Mutating an antibody against a DUF222 protein

The starting design is an antibody Fv set against a largely helical, arginine-rich face of a DUF222 domain-containing protein from Mycolicibacterium, possibly one domain of the full protein. Every structure and binding outcome here is computed, not measured.

Target: MDGSDVQAAVRTLRAAFDEAAAGRLDLLTADQLFAVLDDVHALACRLPALRHRLVARLQVETSPGDLGARSWREALRVRYRLSGGAANRWLTQAEAFGPRGP

Starting design: VH: QVQLPESGPRLVKPSETLSLTCSVSGESISKPYDEWTWIRQHPGKGLEWIGNIDHEGDTDYSPSLKTRLTISIDTSKNQFYLRLNSATAADTAVYYCARIGDVSDDYLNAYWVMDVWGQGTTVTVSS VL: DIVMTQSPLSLPVTPGEPASISCRSSQSVQDSSEDDYLDWYLQKPGQSPQLLIYLASNRFSGVPDRFSGSGSGTYFTLKISRVEAEDVGVYYCMQDLYSPYTFGQGTKVEIK

Co-folded model of the target and the binder:
Amino acid sequence: MDGSDVQAAVRTLRAAFDEAAAGRLDLLTADQLFAVLDDVHALACRLPALRHRLVARLQVETSPGDLGARSWREALRVRYRLSGGAANRWLTQAEAFGPRGP
Amino acid sequence: QVQLPESGPRLVKPSETLSLTCSVSGESISKPYDEWTWIRQHPGKGLEWIGNIDHEGDTDYSPSLKTRLTISIDTSKNQFYLRLNSATAADTAVYYCARIGDVSDDYLNAYWVMDVWGQGTTVTVSS
Amino acid sequence: DIVMTQSPLSLPVTPGEPASISCRSSQSVQDSSEDDYLDWYLQKPGQSPQLLIYLASNRFSGVPDRFSGSGSGTYFTLKISRVEAEDVGVYYCMQDLYSPYTFGQGTKVEIK
Repeated sequence: MDGSDVQAAVRTLRAAFDEAAAGRLDLLTADQLFAVLDDVHALACRLPALRHRLVARLQVETSPGDLGARSWREALRVRYRLSGGAANRWLTQAEAFGPRGP
Repeated sequence: QVQLPESGPRLVKPSETLSLTCSVSGESISKPYDEWTWIRQHPGKGLEWIGNIDHEGDTDYSPSLKTRLTISIDTSKNQFYLRLNSATAADTAVYYCARIGDVSDDYLNAYWVMDVWGQGTTVTVSS
Repeated sequence: DIVMTQSPLSLPVTPGEPASISCRSSQSVQDSSEDDYLDWYLQKPGQSPQLLIYLASNRFSGVPDRFSGSGSGTYFTLKISRVEAEDVGVYYCMQDLYSPYTFGQGTKVEIK
């Protein structure tokens, strides 16, 4: 799967999630509710790891200067409206958990 | 032990500039990731964030104050500063400086939060 | 801006009894890693604020274990299991996920 395939996959996931989240839960059986809950739980458990990997990869592919920022903290703070402390935590988590090693 | 005494004039005339200094002792202000912040508290009211600066001079300002606000840093003096132009009576408050520092025991769980505060200094804006 | 709303605003207590303070945010303060960027401060009479709890539930160094924080997303609670005289003051929640940092309006805890 190349880079354009990854982006398309995530866009498809988001569109499907938005449709599912707007759906009527009172139309589902208990078995169907557990099946949906299982899938939501599995996805939720994986989202942090993807963010850490994405933030780590961005630091390889570009620089703060190329983004018009003086630091990675500023780049993340401005783009996502994060506090400086939250941006710091995203960066330290990406360093600790983003790359799996060489 | 880190200490952050605030200093500056306690009385400021309307339309003039409110200027304060935070002197950091017990550690270097040049620590990566740390930020240095100003917070104020109006008489009988709660806390209001003013803005942050880091050792490289990167600032983040409260939108409500941004047009009048300058925060600066002098790492050689281990100090950072607040300037608020065009002061009005609404700027009367206790002003605090604080460190946004890592409160965790290890880098893997690092979290930056206002963990050390100055004692506060009262500034009155009055004719 | 995220509005932080505390309840109650005034909390008279008898020493030795429990106390509970709630904090509600106008939008989630949880990021994609499920960290809840919600901190609690105590401002004792005549003093500057001091950190009690960070990331919703972690006690800051030196804070007694009678203080506990819980909650997630948009609703958080600070509990004092057994109030002592030294616990009087104004308690503030603050969110630090997004800029600007925003505080609740404060809960004044006092001995009745």

Numbering is sequential along each chain. Residues labelled heavy-chain or light-chain are the antibody's, and all others are the target's. Heavy-chain CDR-H1 and CDR-H2 meet Arg73, Arg77 and Asn88, while CDR-H3 lies along the helix from Asn88 to Phe97. Light-chain CDR-L1 reaches Arg51 and Arg89, and CDR-L3 follows the loop from Arg81 to Ser83. Each mutant is compared with the parent sequence, the best design up to that point.

Q: Heavy-chain Tyr107 packs on Thr92 and Glu95, and light-chain Tyr98 on Arg81 and Leu82. Does heavy-chain Y107R with light-chain Y98Q affect binding?

A: It seems to: predicted binding weakens greatly. Heavy-chain Arg107 keeps Thr92 and forms a salt bridge with Glu95, but light-chain Gln98 only grazes the loop, and hydrogen bonds to Arg89 and Gln93 disappear elsewhere. Lost aromatic packing on Leu82 may outweigh the new bridge.

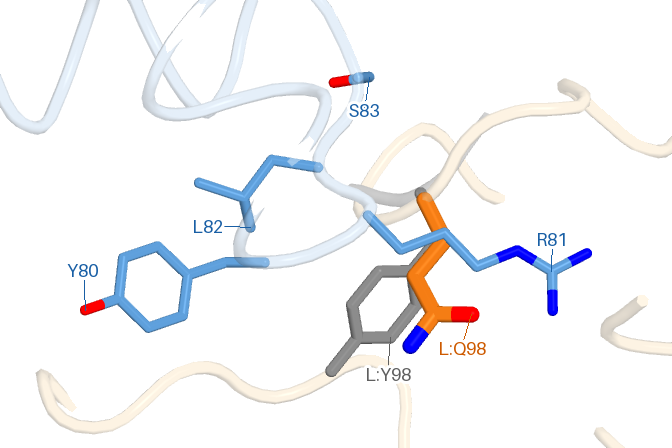
Light-chain Y98Q beside Arg81, Leu82 and Ser83, with the old side chain gray, the new one orange and target residues blue. Each close-up shows one of several predicted models, with close polar atoms joined by dashes; only those that persist from model to model count as bonds in the text.

Q: Heavy-chain Tyr33 packs on Asn88 and Thr92 and makes backbone hydrogen bonds to Arg73 and Asn88. Light-chain Leu55 brushes Arg89. How does heavy-chain Y33Q with light-chain L55Y compare with the parent sequence?

A: It is predicted to bind far more weakly, and no reliable pose emerges. Removing the tyrosine ring or crowding Arg89 could be responsible, but there are no contacts to judge from.

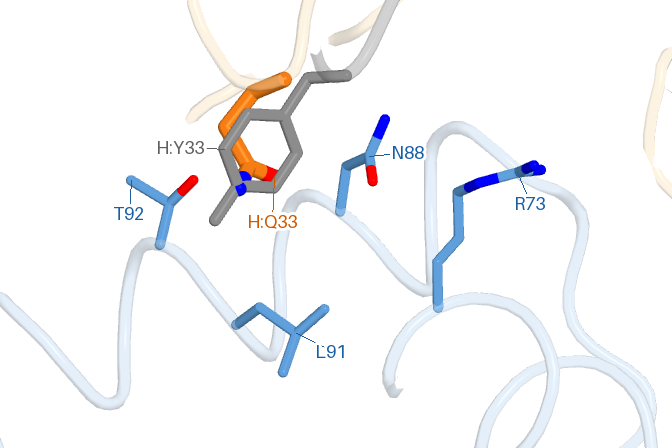
Heavy-chain Y33Q near Arg73, Asn88 and Thr92.

Q: Light-chain Asp31 bonds to Arg51 and Trp90, light-chain Tyr37 packs on Ala86 and Arg89, and light-chain Tyr101 rests on Ser83. Could light-chain D31P/Y37R/Y101K, with Y107M at the heavy-chain contact with Thr92 and Glu95, weaken the interaction?

A: Yes, it likely weakens it severely, and the antibody cannot be placed with confidence. Removing an acid and adding two positive charges plausibly suits this arginine-rich surface poorly.

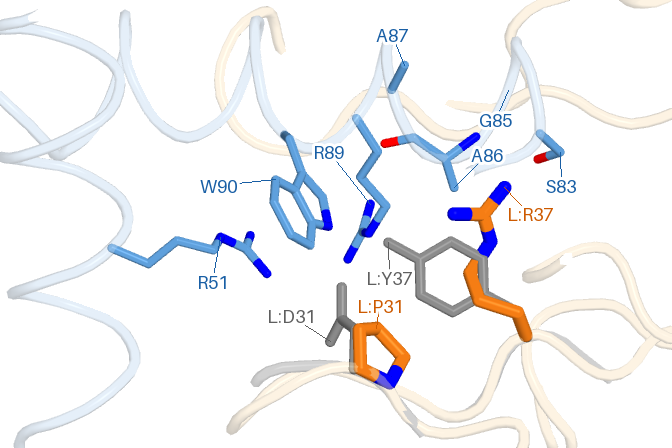
Light-chain Y37R/D31P laid onto the earlier design's pose, near Arg51, Ala86, Arg89 and Trp90.

Q: Light-chain Tyr101, in CDR-L3, packs on Ser83. Does light-chain Y101S alone compromise binding?

A: No, it is predicted to strengthen it, and this mutant becomes the parent sequence. The serine hardly reaches Ser83, but light-chain Asp96 gains a hydrogen bond there and heavy-chain Glu35 gains a salt bridge with Arg73. The smaller side chain may let its neighbors settle closer.

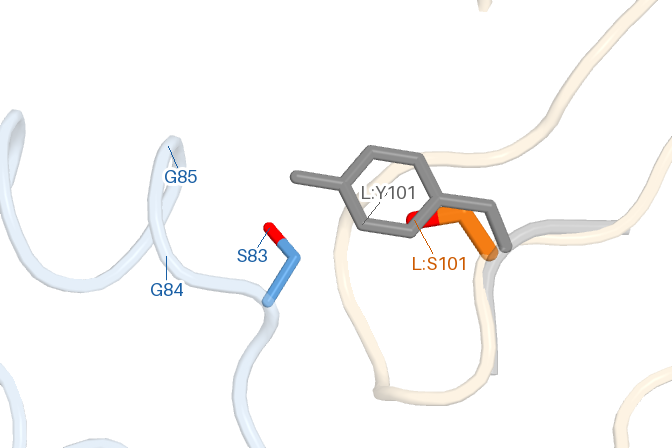
Light-chain Y101S beside Ser83, Gly84 and Gly85.

Q: Heavy-chain Asp58 pairs with Arg77 but sits near the like-charged Glu74. Heavy-chain Leu108 packs on Ala96, and heavy-chain Ala110 bonds to Arg89 through the backbone. Light-chain Asp35 bonds to Arg89 and Gln93. Does heavy-chain D58K/L108W/A110H with light-chain D35T reduce affinity?

A: Yes, predicted affinity falls sharply. Heavy-chain Lys58 pairs with Glu74 instead of Arg77, and light-chain Thr35 trades the Arg89 salt bridge for a hydrogen bond and loses Gln93. Heavy-chain Trp108 still meets Ala96 and heavy-chain His110 adds Thr92, while other contacts with Thr92 and Glu95 go. Giving up two bridges to arginines is a likely cost.

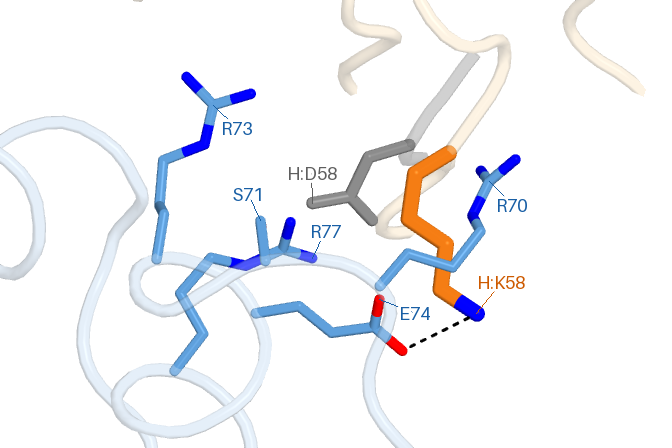
Heavy-chain D58K near Arg70, Glu74 and Arg77.

Q: Heavy-chain Tyr33 now packs on Asn88, Leu91 and Thr92, and heavy-chain Glu35 pairs with Arg73. Does heavy-chain Y33D/E35A make the antibody less effective at binding?

A: Yes, less effective in the prediction. Neither new residue keeps a stable contact, and heavy-chain Trp112 shifts from Thr92 toward Arg73, Gly84 and Gly85. Both replacements are probably too short to fill the space.

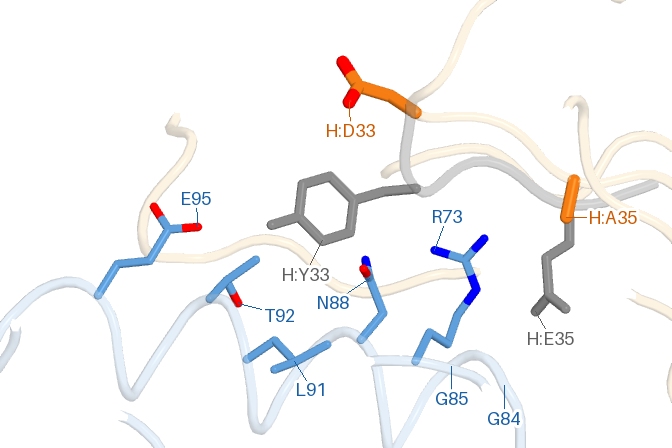
Heavy-chain Y33D/E35A near Arg73, Gly84, Asn88 and Thr92.

Q: Heavy-chain Glu56 makes a backbone bond to Arg70, and heavy-chain Tyr107 touches Thr92, Glu95 and Ala96. Light-chain Ser32 bonds to Arg51, and light-chain Tyr98 packs on Arg81 and Leu82. Does heavy-chain E56L/Y107H with light-chain S32Y/Y98F affect binding?

A: It doesn't appear to in the prediction, so the parent sequence stays. The backbone bond survives, while heavy-chain His107 only skims Glu95. Light-chain Tyr32 packs on Leu47 and Arg51, and light-chain Phe98 keeps Leu82. Gains and losses may cancel.

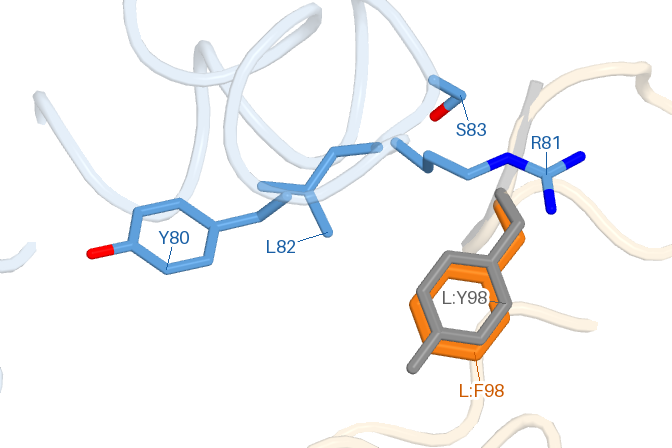
Light-chain Y98F beside Arg81, Leu82 and Ser83.

Q: Heavy-chain Tyr33 covers Asn88, Leu91 and Thr92, and heavy-chain Asp54 forms a salt bridge with Arg73. How does heavy-chain Y33L/D54R compare with the parent sequence?

A: It is predicted to bind more weakly. Heavy-chain Leu33 keeps only the backbone bond to Asn88, and heavy-chain Arg54 puts a positive charge against Arg73. Lost packing and repulsion could both contribute.

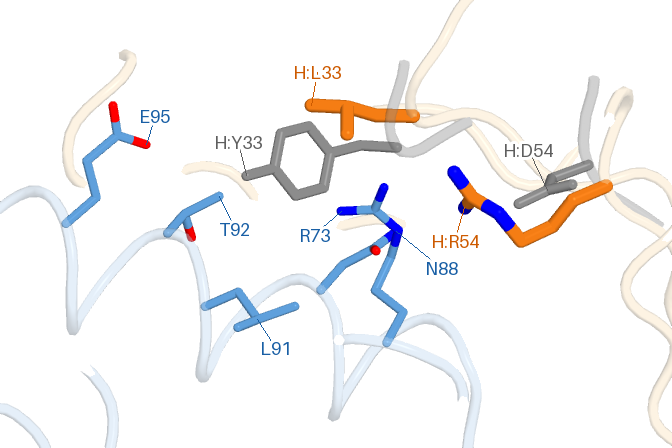
Heavy-chain Y33L/D54R near Arg73, Asn88 and Thr92.

Q: Heavy-chain Gly57 grazes Arg70, light-chain Ser32 bonds to Arg51, and light-chain Asp96 and Leu97 both bond to Ser83. Could heavy-chain G57R with light-chain S32Q/D96G/L97A weaken the interaction?

A: Yes, it is expected to. Heavy-chain Arg57 makes a backbone bond to Arg70, and light-chain Gln32 keeps Arg51 while adding Leu47 and Pro48. The backbone bonds to Ser83 persist, but the side-chain bond from light-chain Asp96 goes, as do bonds to Trp90 and Gln93. These losses may outweigh the gains, which include new contacts with Arg73 and Arg89.

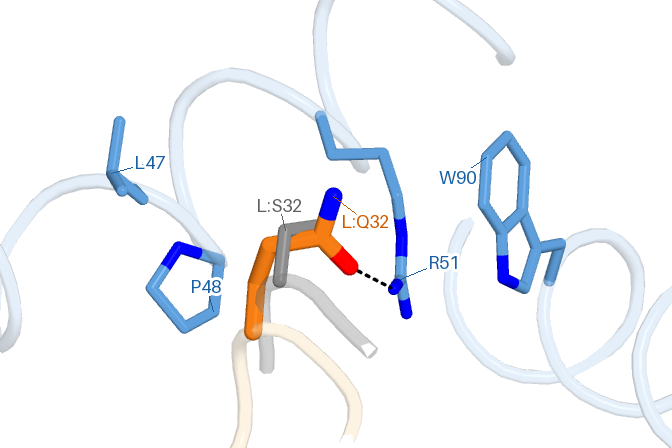
Light-chain S32Q near Leu47, Pro48 and Arg51.

Q: Heavy-chain Tyr107 packs on Thr92, Glu95 and Ala96 and hydrogen-bonds to Glu95, while light-chain Ser32 bonds to Arg51. Does heavy-chain Y107A with light-chain S32L compromise binding?

A: No, predicted binding strengthens, and both mutations enter the parent sequence. Heavy-chain Ala107 makes no lasting contact, so the tyrosine seems dispensable. Light-chain Leu32 packs on Leu47, Pro48 and Arg51. Covering this largely nonpolar patch may be worth more than the serine's hydrogen bond, though neither mutation is tested alone.

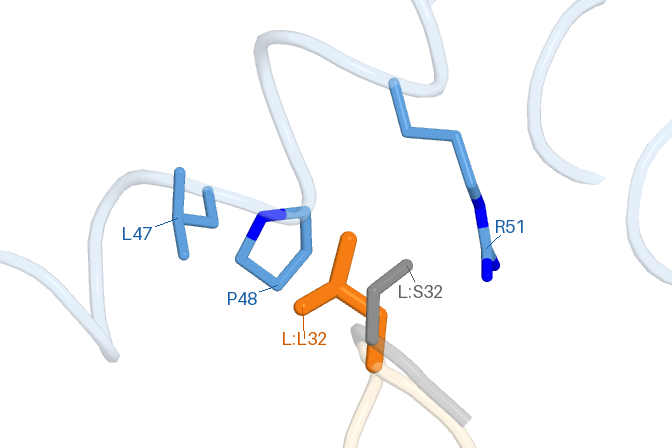
Light-chain S32L near Leu47, Pro48 and Arg51.

Q: Heavy-chain Glu35 pairs with Arg73, heavy-chain Ala110 makes a backbone bond to Arg89, and heavy-chain Val113 has no steady contact. Light-chain Ser33 brushes Pro48, Arg51 and Gln93. Does heavy-chain E35L/A110P/V113A with light-chain S33D reduce affinity?

A: No, it raises predicted affinity, and all four are carried forward. Heavy-chain Leu35 packs on Arg73 and Gly84, heavy-chain Pro110 keeps the backbone bond and adds Thr92, and heavy-chain Ala113 stays clear. Light-chain Asp33 forms a salt bridge with Arg89 and bonds to Gln93. Heavy-chain Asn109 also rearranges to meet Arg89, Gln93 and Phe97. This richer network may explain the gain, with proline perhaps stiffening CDR-H3.

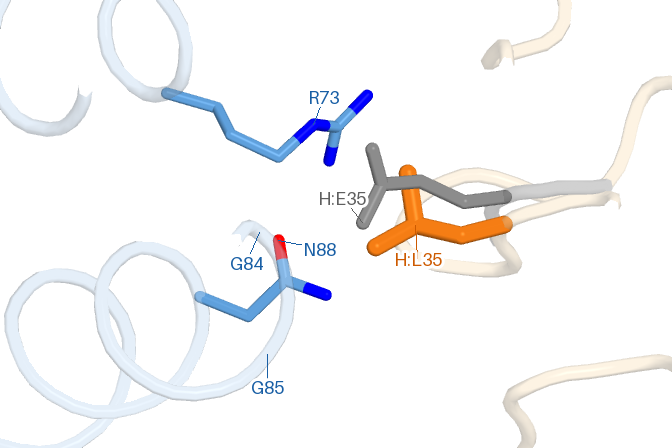
Heavy-chain E35L near Arg73 and Gly84.

Q: Heavy-chain Tyr33 packs on Asn88 and Thr92, heavy-chain Leu35 packs on Arg73 and Gly84, and heavy-chain Asp60 pairs with Arg77. Light-chain Asp33 bonds to Arg89 and Gln93. Does heavy-chain Y33R/L35S/D60P with light-chain D33Y make the antibody less effective at binding?

A: Yes, far less effective by prediction. Heavy-chain Arg33 keeps the packing and pairs with Glu95, and light-chain Tyr33 reaches Pro48, His52 and Gln93. However, heavy-chain Ser35 scarcely meets Arg73, the mutations remove bridges to Arg77 and Arg89, and CDR-H2 loses backbone bonds to Arg70 and Arg77. The weakened hold on these arginines probably dominates.

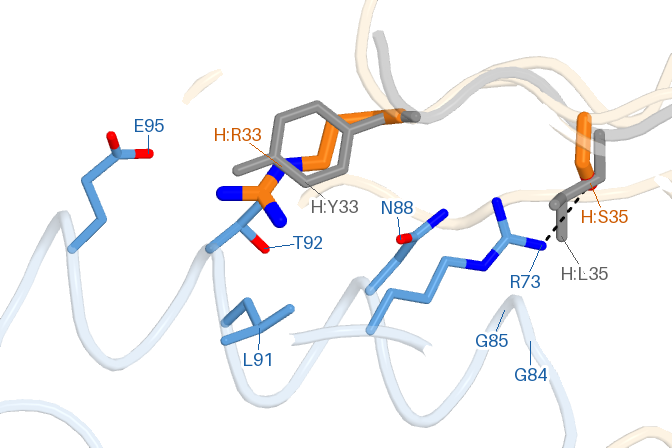
Heavy-chain Y33R/L35S near Arg73, Asn88, Thr92 and Glu95.

Q: Heavy-chain Asp54 packs on Arg73 and forms a salt bridge with it. Does heavy-chain D54I affect binding?

A: It doesn't appear to: predicted binding is similar, and the parent sequence stays. The isoleucine still packs on Arg73, and heavy-chain Glu56 takes over the salt bridge, which may compensate.

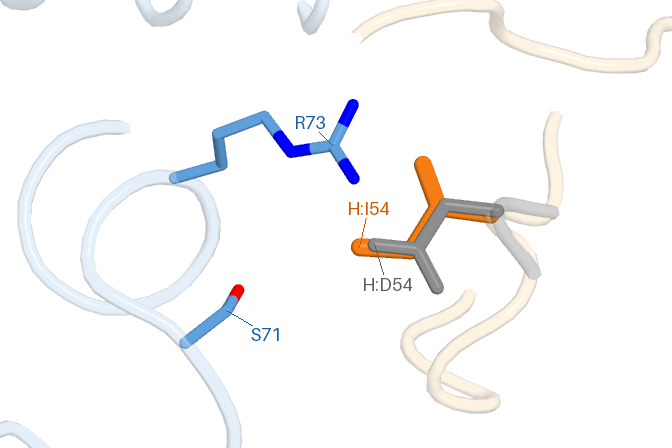
Heavy-chain D54I beside Ser71 and Arg73.

Q: Light-chain Tyr98 packs on Leu82. How does light-chain Y98W compare with the parent sequence?

A: It is predicted to bind about as well and is not kept. Tryptophan also packs on Leu82, suggesting that a different aromatic ring can do the same job.

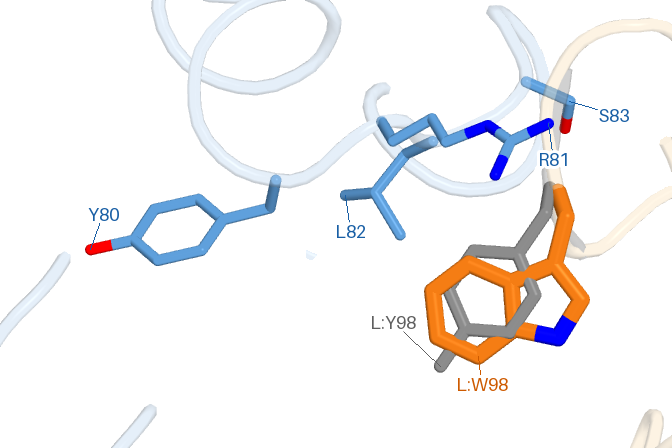
Light-chain Y98W beside Arg81, Leu82 and Ser83.

The best design carries heavy-chain E35L/Y107A/A110P/V113A and light-chain S32L/S33D/Y101S. It is predicted to bind far better than the start, with a confidently modelled interface.

Final design: VH: QVQLPESGPRLVKPSETLSLTCSVSGESISKPYDLWTWIRQHPGKGLEWIGNIDHEGDTDYSPSLKTRLTISIDTSKNQFYLRLNSATAADTAVYYCARIGDVSDDALNPYWAMDVWGQGTTVTVSS VL: DIVMTQSPLSLPVTPGEPASISCRSSQSVQDLDEDDYLDWYLQKPGQSPQLLIYLASNRFSGVPDRFSGSGSGTYFTLKISRVEAEDVGVYYCMQDLYSPSTFGQGTKVEIK

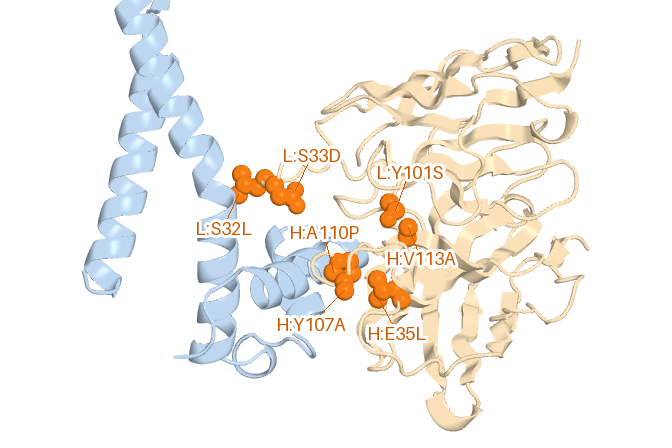
The whole final complex, with the target pale blue, the antibody pale orange and side chains that differ from the start as orange spheres.

The predictions favor acids facing the target's arginines: heavy-chain Asp58 and Asp60 at Arg77, light-chain Asp31 at Arg51, and light-chain Asp33 and Asp35 at Arg89. Arg73 is more accommodating, accepting leucine at heavy-chain 35 and, with another acid nearby, isoleucine at heavy-chain 54.

They also favor packing by heavy-chain Tyr33 and Trp112 on Asn88 and Thr92, light-chain Leu32 on Leu47 and Pro48, and an aromatic at light-chain 98 on Leu82. Backbone bonds hold CDR-L3 to Arg81 and Ser83, and heavy-chain Pro110 to Arg89. Small residues suit light-chain 101 and suffice at heavy-chain 107.

The predictions disfavor adding positive charge, even to pair with Glu74 or Glu95, as well as replacing heavy-chain Tyr33 or shrinking heavy-chain 35 to alanine or serine. These cautions come from combined mutations, so the share of each remains uncertain.